The target is PhaE from Eubacteriales, a subunit of the polymerase that makes the storage polyester poly(3-hydroxyalkanoate). Its site is a largely helical surface mixing greasy and charged side chains, and the binder is a 93-residue helical miniprotein. All structures and outcomes here come from prediction, not experiment.

Target sequence: MYWEPQKTTALYLKGLDSYFDLQRSWINYYSLLYRGWEEALSKFSSKMTELKGTNPETGSLTFEKFSSICLTTLKENFDLLLKSDLYVETQAKMLHSFMDTLKYQRDFWEALLTANPALPFVYRTEIDTFYQRVHELRRKINVLEKRTRNMSLNVI

Starting binder: SPFESAQIMHQFAADYLRKNGDSEEGLVIFLAGHVAMSVFGDDIETQIEQLKRLLKALKKEAEEDEDPNPDMDAVIRELTAQLEALEAEAEDQ

The predicted pose of the binder on its target:
Amino acid sequence: MYWEPQKTTALYLKGLDSYFDLQRSWINYYSLLYRGWEEALSKFSSKMTELKGTNPETGSLTFEKFSSICLTTLKENFDLLLKSDLYVETQAKMLHSFMDTLKYQRDFWEALLTANPALPFVYRTEIDTFYQRVHELRRKINVLEKRTRNMSLNVI
Amino acid sequence: SPFESAQIMHQFAADYLRKNGDSEEGLVIFLAGHVAMSVFGDDIETQIEQLKRLLKALKKEAEEDEDPNPDMDAVIRELTAQLEALEAEAEDQ
Repeated sequence: MYWEPQKTTALYLKGLDSYFDLQRSWINYYSLLYRGWEEALSKFSSKMTELKGTNPETGSLTFEKFSSICLTTLKENFDLLLKSDLYVETQAKMLHSFMDTLKYQRDFWEALLTANPALPFVYRTEIDTFYQRVHELRRKINVLEKRTRNMSLNVI
Repeated sequence: SPFESAQIMHQFAADYLRKNGDSEEGLVIFLAGHVAMSVFGDDIETQIEQLKRLLKALKKEAEEDEDPNPDMDAVIRELTAQLEALEAEAEDQ
């Protein structure tokens, strides 16, 4: 069998680059959400200060009124963020980086297996474990989706 | 769908970081993500608009690739089909 180390090395390096891009995209995404939370807290604090300044005696807030102002402020602020172009572009970059990582990992293994047909026999257990992890992840995703949908219905 | 799967994978990652970090920052990110998903997914017109915007951004990312990526092309085709299905459902209402 003929080995092409230059091609395989290039695919490996592209896989590493795309993996680092994926990590960077995740950090950017969480930074966006954190800034959204910080802005929501700032808006909530301003609303509470304005309410106390306008109605000092009504500053004896019930838990229900406090919770309502908090939830409304969060929903308004995050609705603006999630509908922003920056959020959507960050999602697209993250998905793109994920797809590139999958592509170059697949292309690397295909090049390696073409050069060394015996390798699938050697790595069979690792491939089986990978498929089990993918199936387990899908099951957890379905459970989380159901839980998230139920929590949305119960927020009222 | 790939769009819903991407959102769910993001939620799994947020939960994973929260569990392993178990910190105020991790909890804030989880709660912010949860509130965002409840607003984002509530009605079909919102889903259509967000999917259109995601498709526009994905096509722009795909145009910037040096190498063709069949996985990106497949995701774009699948999301386009999902958009058309959502638009048909909205018109039936």

Each step changes the incumbent, the best design so far, and is judged against it. Changed residues are always the binder's, and the partners they touch are the target's.

Q: What does Leu54→Ile/Leu58→Gln/Asn69→Gln do? Both helix 3 leucines rest on Ala92, and Leu58 also on Leu95. Asn69, in a loop, hydrogen-bonds to Asp100 and lies against Lys103.

A: Computed binding goes down sharply, with no reliable placement of the binder. Lost greasy contact or an overlong loop amide could be responsible.

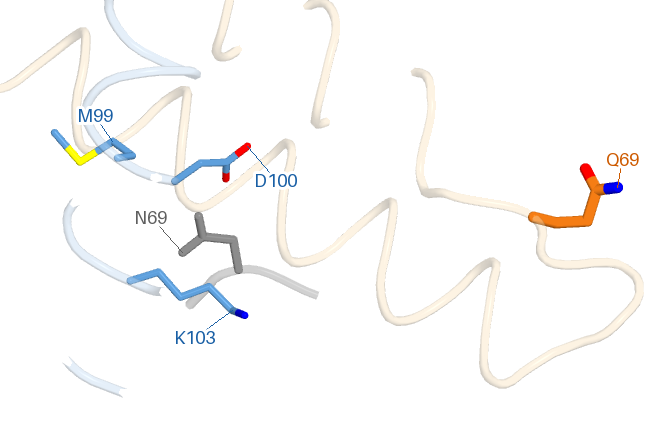
Asn69→Gln overlaid on the earlier pose near Met99, Asp100 and Lys103, with the old side chain gray, the new one orange and target residues blue. Each close-up shows one of several predicted models, with close polar atoms joined by dashes; some don't hold up in repeat predictions, and the text doesn't count them.

Q: How about His34→Gly/Asn69→Gln/Val75→His? His34 in helix 2 has no steady partner, Asn69 bonds to Asp100, and Val75 in helix 4 touches Met99.

A: Again computed binding goes far down, and the pose is uncertain. Gln69 is a shared suspect, but glycine can loosen a helix, and histidine is a polar substitute beside methionine.

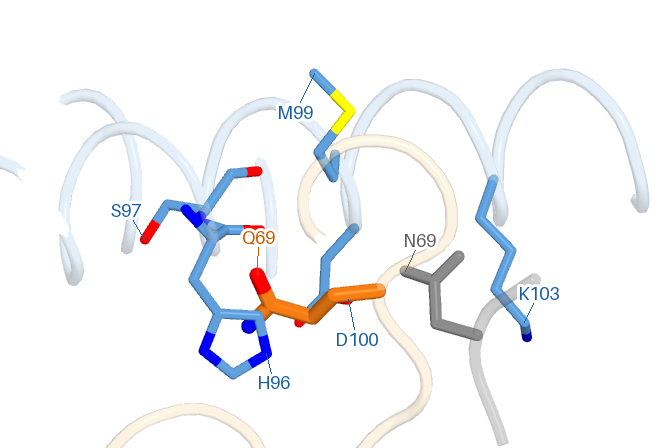
Asn69→Gln overlaid on the earlier pose near His96, Asp100 and Lys103.

Q: And Ile8→Trp/Pro68→Glu/Asn69→Trp? Ile8 in helix 1 is off the interface, while Pro68 grazes Lys103 beside Asn69's hold on Asp100.

A: Computed binding goes down steeply, leaving no trustworthy pose. Removing proline's rigidity while adding a bulky ring may disrupt the loop.

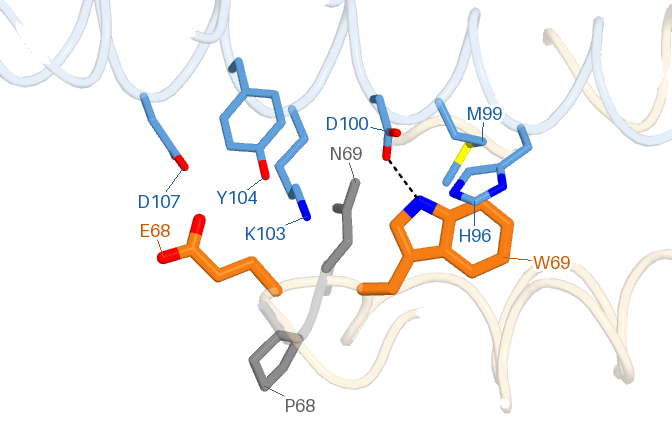
Asn69→Trp and Pro68→Glu near Asp100, Lys103 and Tyr104.

Q: What follows from His10→Met/Ala36→Glu/Arg53→Met? His10 hydrogen-bonds to Tyr29, and Ala36 has no partner. Arg53 in helix 3 salt-bridges Asp85, bonds to the backbone of Lys83 and Ser84, and touches Val88.

A: Computed binding holds about level. Met53 keeps only Val88, and Met10 and Glu36 make no lasting contact. The pose shifts, and new salt bridges, from binder Asp42 to Lys75 and binder Asp67 to Lys103, may compensate.

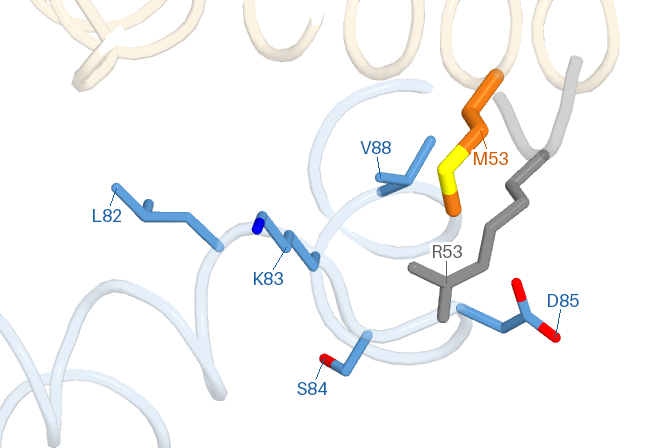
Arg53→Met near Lys83, Asp85 and Val88.

Q: What about Ala32→Glu/Leu54→Ile/Asp65→Leu? Ala32 brushes Trp37, Leu54 sits on Ala92, and the loop's Asp65 hydrogen-bonds to His96, close to the like-charged Asp100.

A: Computed binding goes a long way down, and no dependable pose emerges. Isoleucine's branching may fit poorly at 54, and leucine cannot keep the His96 bond, but neither is tested alone.

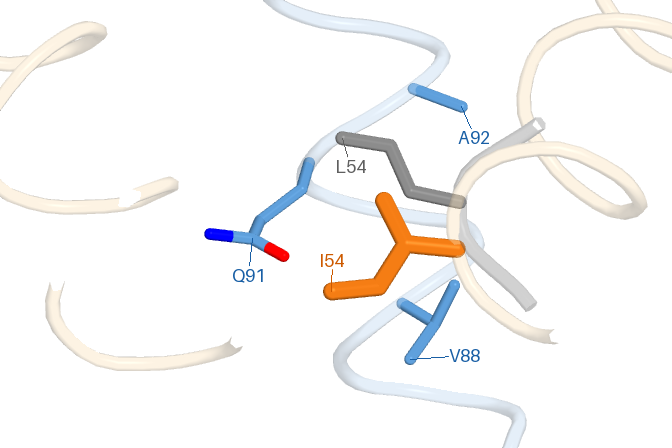
Leu54→Ile overlaid on the earlier pose near Val88, Gln91 and Ala92.

Q: How does Gln50→Thr/Asp65→Arg/Pro70→Trp fare? Gln50 bonds to the Leu82 backbone, Asp65 bonds to His96, and Pro70 leans on Lys103.

A: There is little movement in computed binding. Arg65 salt-bridges Asp100 and bonds to Ser97, while Thr50 and Trp70 lose contact and binder Glu61 loses its His96 bond. Gains and losses plausibly cancel.

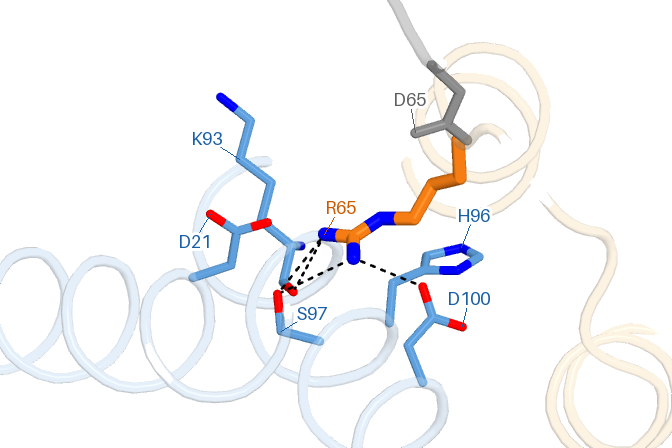
Asp65→Arg near His96, Ser97 and Asp100.

Q: What happens with Glu4→Phe/Asp42→Phe/Lys60→Arg? None of these has a steady partner, whether near the N-terminus, in the loop after helix 2, or in helix 3.

A: Computed binding goes up, and this becomes the incumbent, in a different pose. Phe42 settles against Asp79 and Leu82, Arg60 skims Glu89, and Phe4 stays clear. Trading an acid near Asp79 for a ring that covers Leu82 is the likeliest explanation.

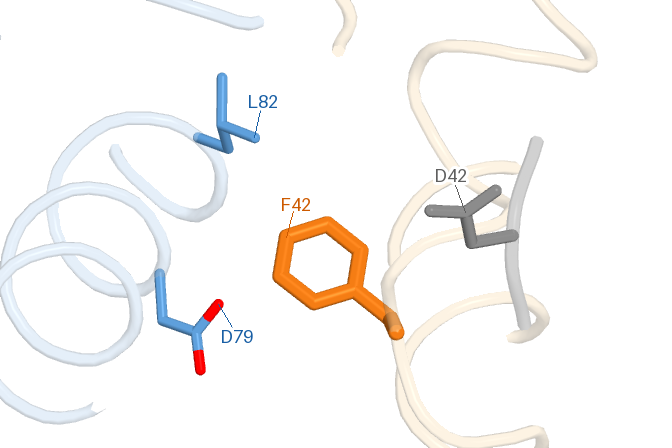
Asp42→Phe beside Asp79 and Leu82, with the old binder overlaid on the new pose.

Q: Where does Phe42→Thr/Pro68→Leu/Ala81→Leu lead? Phe42 covers Asp79 and Leu82, Pro68 grazes Lys103, and Ala81 is off the interface.

A: Computed binding goes down heavily. Thr42 scarcely reaches either partner, Leu68 still only grazes Lys103, and Leu81 adds no contact. Threonine is probably too small to replace the ring.

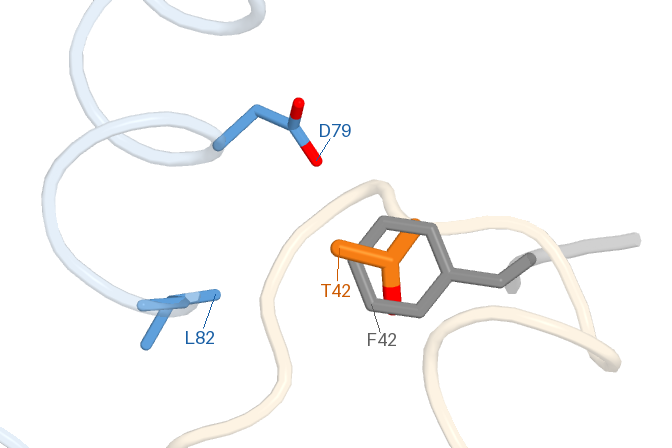
Phe42→Thr beside Asp79 and Leu82, with the old binder overlaid on the new pose.

Q: And Glu25→Gln/Val35→Met/Phe42→Val? In helix 2, Glu25 touches Leu137 and Val35 brushes Gln91 and Leu95. Phe42 rests on Asp79 and Leu82.

A: Down goes computed binding, by a wide margin. Gln25 loses its partner, Met35 only brushes Gln91, and Val42 just reaches Asp79. Greasiness without reach seems insufficient at 42.

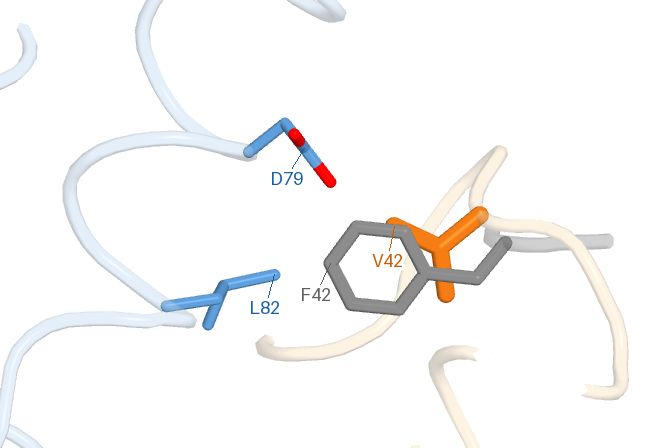
Phe42→Val beside Asp79 and Leu82.

Q: What does Gln7→Leu/Glu61→Asn/Asp65→Glu bring? Gln7 has no partner, while Glu61 and Asp65 both hydrogen-bond to His96.

A: Computed binding goes down. Leu7 stays clear, and Glu65 keeps its bond and its unfavorable neighbor Asp100. The shorter, neutral Asn61 touches His96 without bonding, which may be the cost.

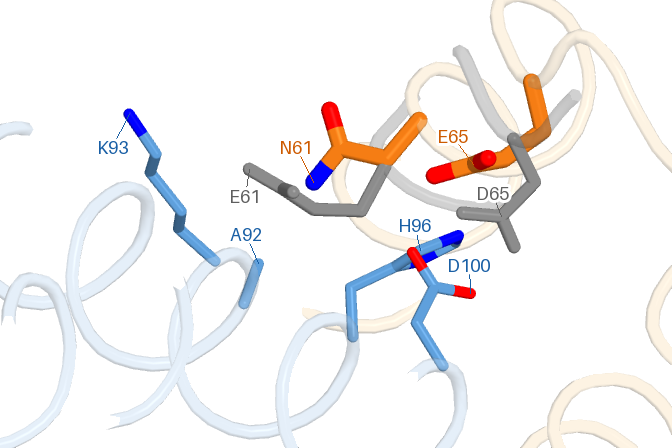
Glu61→Asn and Asp65→Glu around His96 and Asp100, with the old binder overlaid on the new pose.

Q: What comes of Arg53→Tyr/Asp65→Gln/Asn69→Phe? Arg53 holds Asp85, Val88 and the Lys83 backbone. Asp65 bonds to His96, and Asn69 to the Met99 backbone.

A: Computed binding goes sharply down, with no convincing pose. Since methionine was tolerated at 53 and arginine at 65, suspicion falls on the stiff Tyr53 ring or the loss of Asn69.

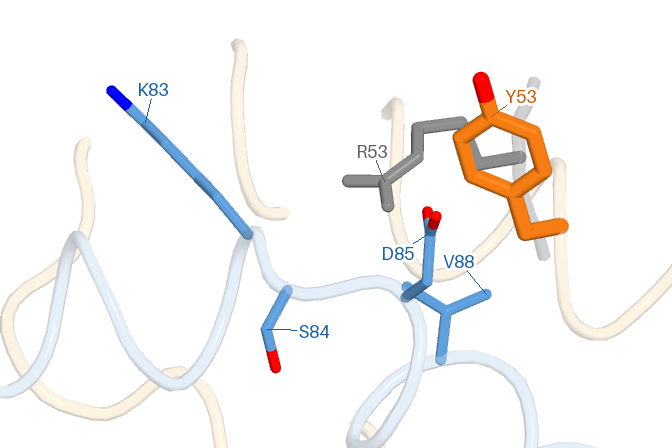
Arg53→Tyr overlaid on the earlier pose near Lys83, Asp85 and Val88.

Q: How about Phe42→Tyr/Asp65→Arg/Met72→Ile? Phe42 lies on Asp79 and Leu82, Asp65 bonds to His96, and Met72 in helix 4 touches His96 and Met99.

A: Computed binding goes far down. Tyr42 hydrogen-bonds to Asp79 but leaves Leu82. Arg65 pairs with Asp100, yet both it and binder Glu61 lack a bond to His96. Ile72 keeps its partners. The new polar links apparently cannot repay the losses.

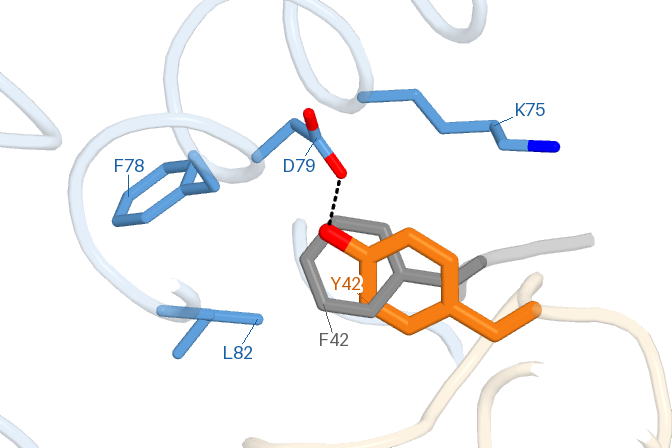
Phe42→Tyr near Phe78, Asp79 and Leu82.

Q: What does His10→Phe/Gly26→Glu/Leu54→Ser do? His10 and Gly26 have no steady partner in this pose, while Leu54 presses on Gln91, Ala92 and Leu95.

A: Computed binding goes up, giving a new incumbent. Phe10 merely brushes Trp26, Ser54 skims Val88 and Gln91, and Glu26 makes no contact. The pose shifts, however, bringing binder Met9 onto Trp26, Met94 and Phe98. A smaller residue at 54 may permit that move, and replacing glycine may steady helix 2.

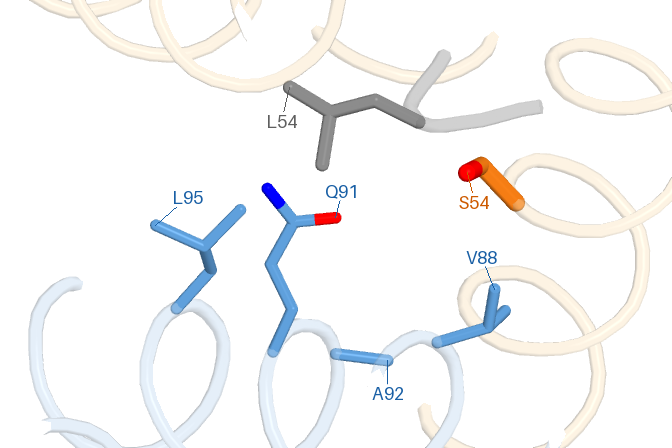
Leu54→Ser near Val88, Gln91, Ala92 and Leu95.

Q: And Gly33→Phe/Ala36→Lys/Gln50→Thr? Gly33 and Ala36 in helix 2 have no partners, and Gln50 rests on Lys83.

A: Computed binding goes down steeply. Phe33 gains Ile141 and Glu145, Lys36 grazes Glu145, and Thr50 grazes Leu82. Binder Met9 leaves Trp26 and Met94, and binder Ala6 leaves Tyr30, suggesting that the added bulk displaces helix 1.

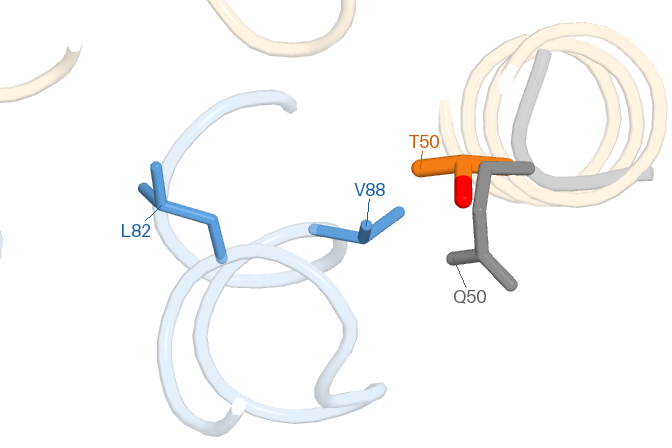
Gln50→Thr near Leu82 and Val88, with the old binder overlaid on the new pose.

Q: What follows from Glu24→Arg/His34→Asn/Thr46→Asp? Glu24 salt-bridges Arg106, His34 now bonds to Tyr29 and touches Gln91, and Thr46 brushes Lys83.

A: Computed binding goes down, although Asp46 salt-bridges Lys83. Arg24 faces the like-charged Arg106, which also loses its bond to binder Tyr16, and Asn34 gives up Tyr29. Those losses probably outweigh the gain.

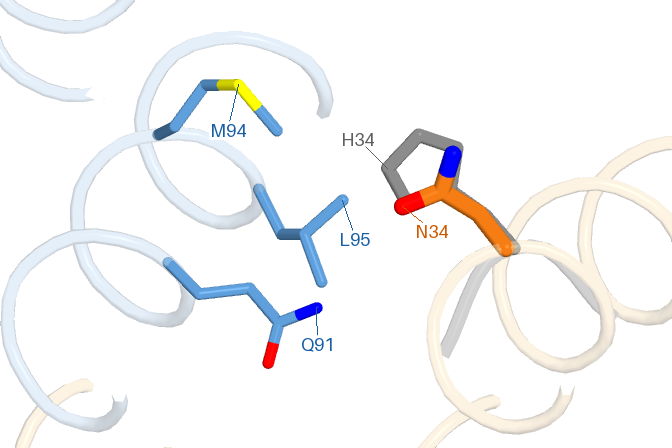
His34→Asn near Gln91, Met94 and Leu95, with the old binder overlaid on the new pose.

Q: How does Pro2→Lys/Arg18→Leu/Glu61→Arg fare? Pro2 skims Tyr30 and Leu33, and Arg18 skims Phe130 and Tyr131. Glu61 salt-bridges Lys93 and bonds to His96.

A: The result is that computed binding goes down. Lys2 reaches Val155 and Leu18 finds Leu22, Phe98 and Leu102, but binder Met9 leaves Trp26 and Met94. Arg61 stays in contact without either polar link. The charge reversal and rearranged helix 1 may both hurt.

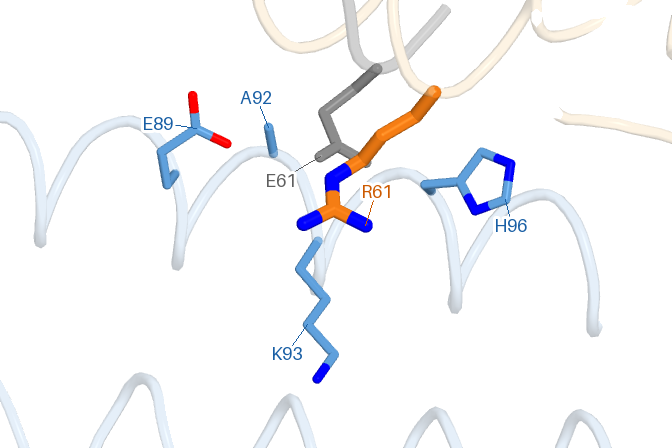
Glu61→Arg near Ala92, Lys93 and His96.

Q: What about Met9→Ile/Gln11→Arg/Arg18→Leu? In helix 1, Met9 nestles against Trp26, Met94 and Phe98, Gln11 has no partner, and Arg18 grazes Phe130 and Tyr131.

A: Computed binding goes down here too. None of the new residues holds the target, and binder Ala6 and Tyr16 slip off Tyr30 and Leu102. Branched isoleucine may lack methionine's flexible reach.

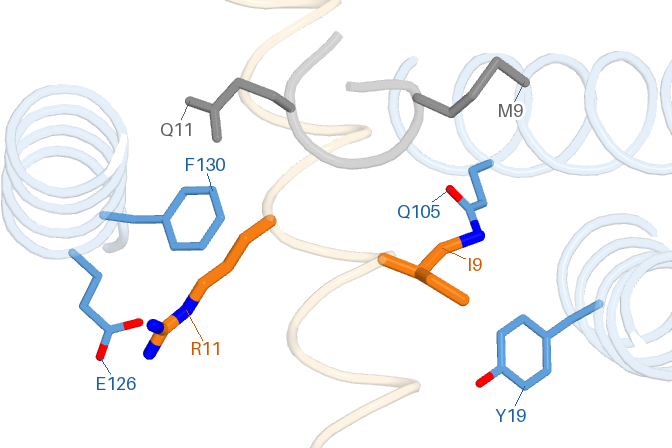
Met9→Ile and Gln11→Arg with target Tyr19, Gln105 and Phe130, the old binder overlaid on the new pose.

Q: What happens with His34→Leu/Phe42→Val/Asp71→Lys? His34 holds Tyr29 and Gln91, Phe42 covers Asp79, Leu82 and Lys83, and Asp71 brushes Met99 and Arg106.

A: Computed binding goes down a great deal. Leu34 loses Tyr29, Val42 hardly reaches Asp79, and Lys71 touches Met99 but brings positive charge near Arg106. Each could contribute.

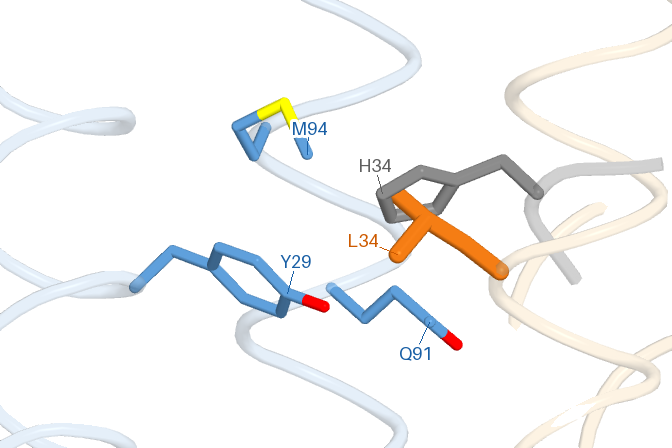
His34→Leu near Tyr29, Gln91 and Met94, with the old binder overlaid on the new pose.

The best design carries Glu4→Phe/Asp42→Phe/Lys60→Arg and His10→Phe/Gly26→Glu/Leu54→Ser. Its computed binding is far above the start's, and its interface is confidently predicted.

Final binder: SPFFSAQIMFQFAADYLRKNGDSEEELVIFLAGHVAMSVFGFDIETQIEQLKRSLKALKREAEEDEDPNPDMDAVIRELTAQLEALEAEAEDQ

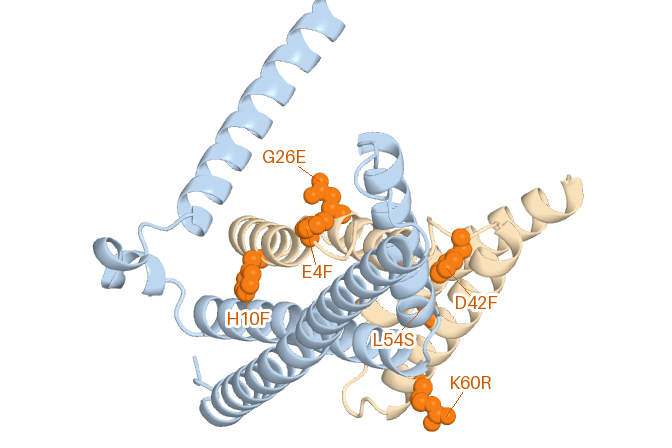
The whole final complex, with the target pale blue, the binder pale orange and side chains that differ from the start as orange spheres.

With every change made in company, single-position lessons remain inferences. The predictions favor phenylalanine at binder position 42, covering target Leu82, and a flexible greasy Met9 against target Trp26, Met94 and Phe98. Binder Leu31, Leu58 and Met72 add nonpolar contact along the target helix running from Ala92 to Met99, where position 54 appears to tolerate a small side chain.

Around these, the predictions favor matched polar partners: binder His34 with target Tyr29, Glu61 with target Lys93 and His96, Glu24 and Tyr16 with target Arg106, and a compact Asn69 beside target Met99 and Asp100. Binder positions 53 and 65 seem more negotiable. The predictions disfavor smaller or hydroxyl-bearing residues at 42, larger ones at 69, positive charge facing target Lys93 or Arg106, and new contacts won by pulling helix 1 off its aromatic patch.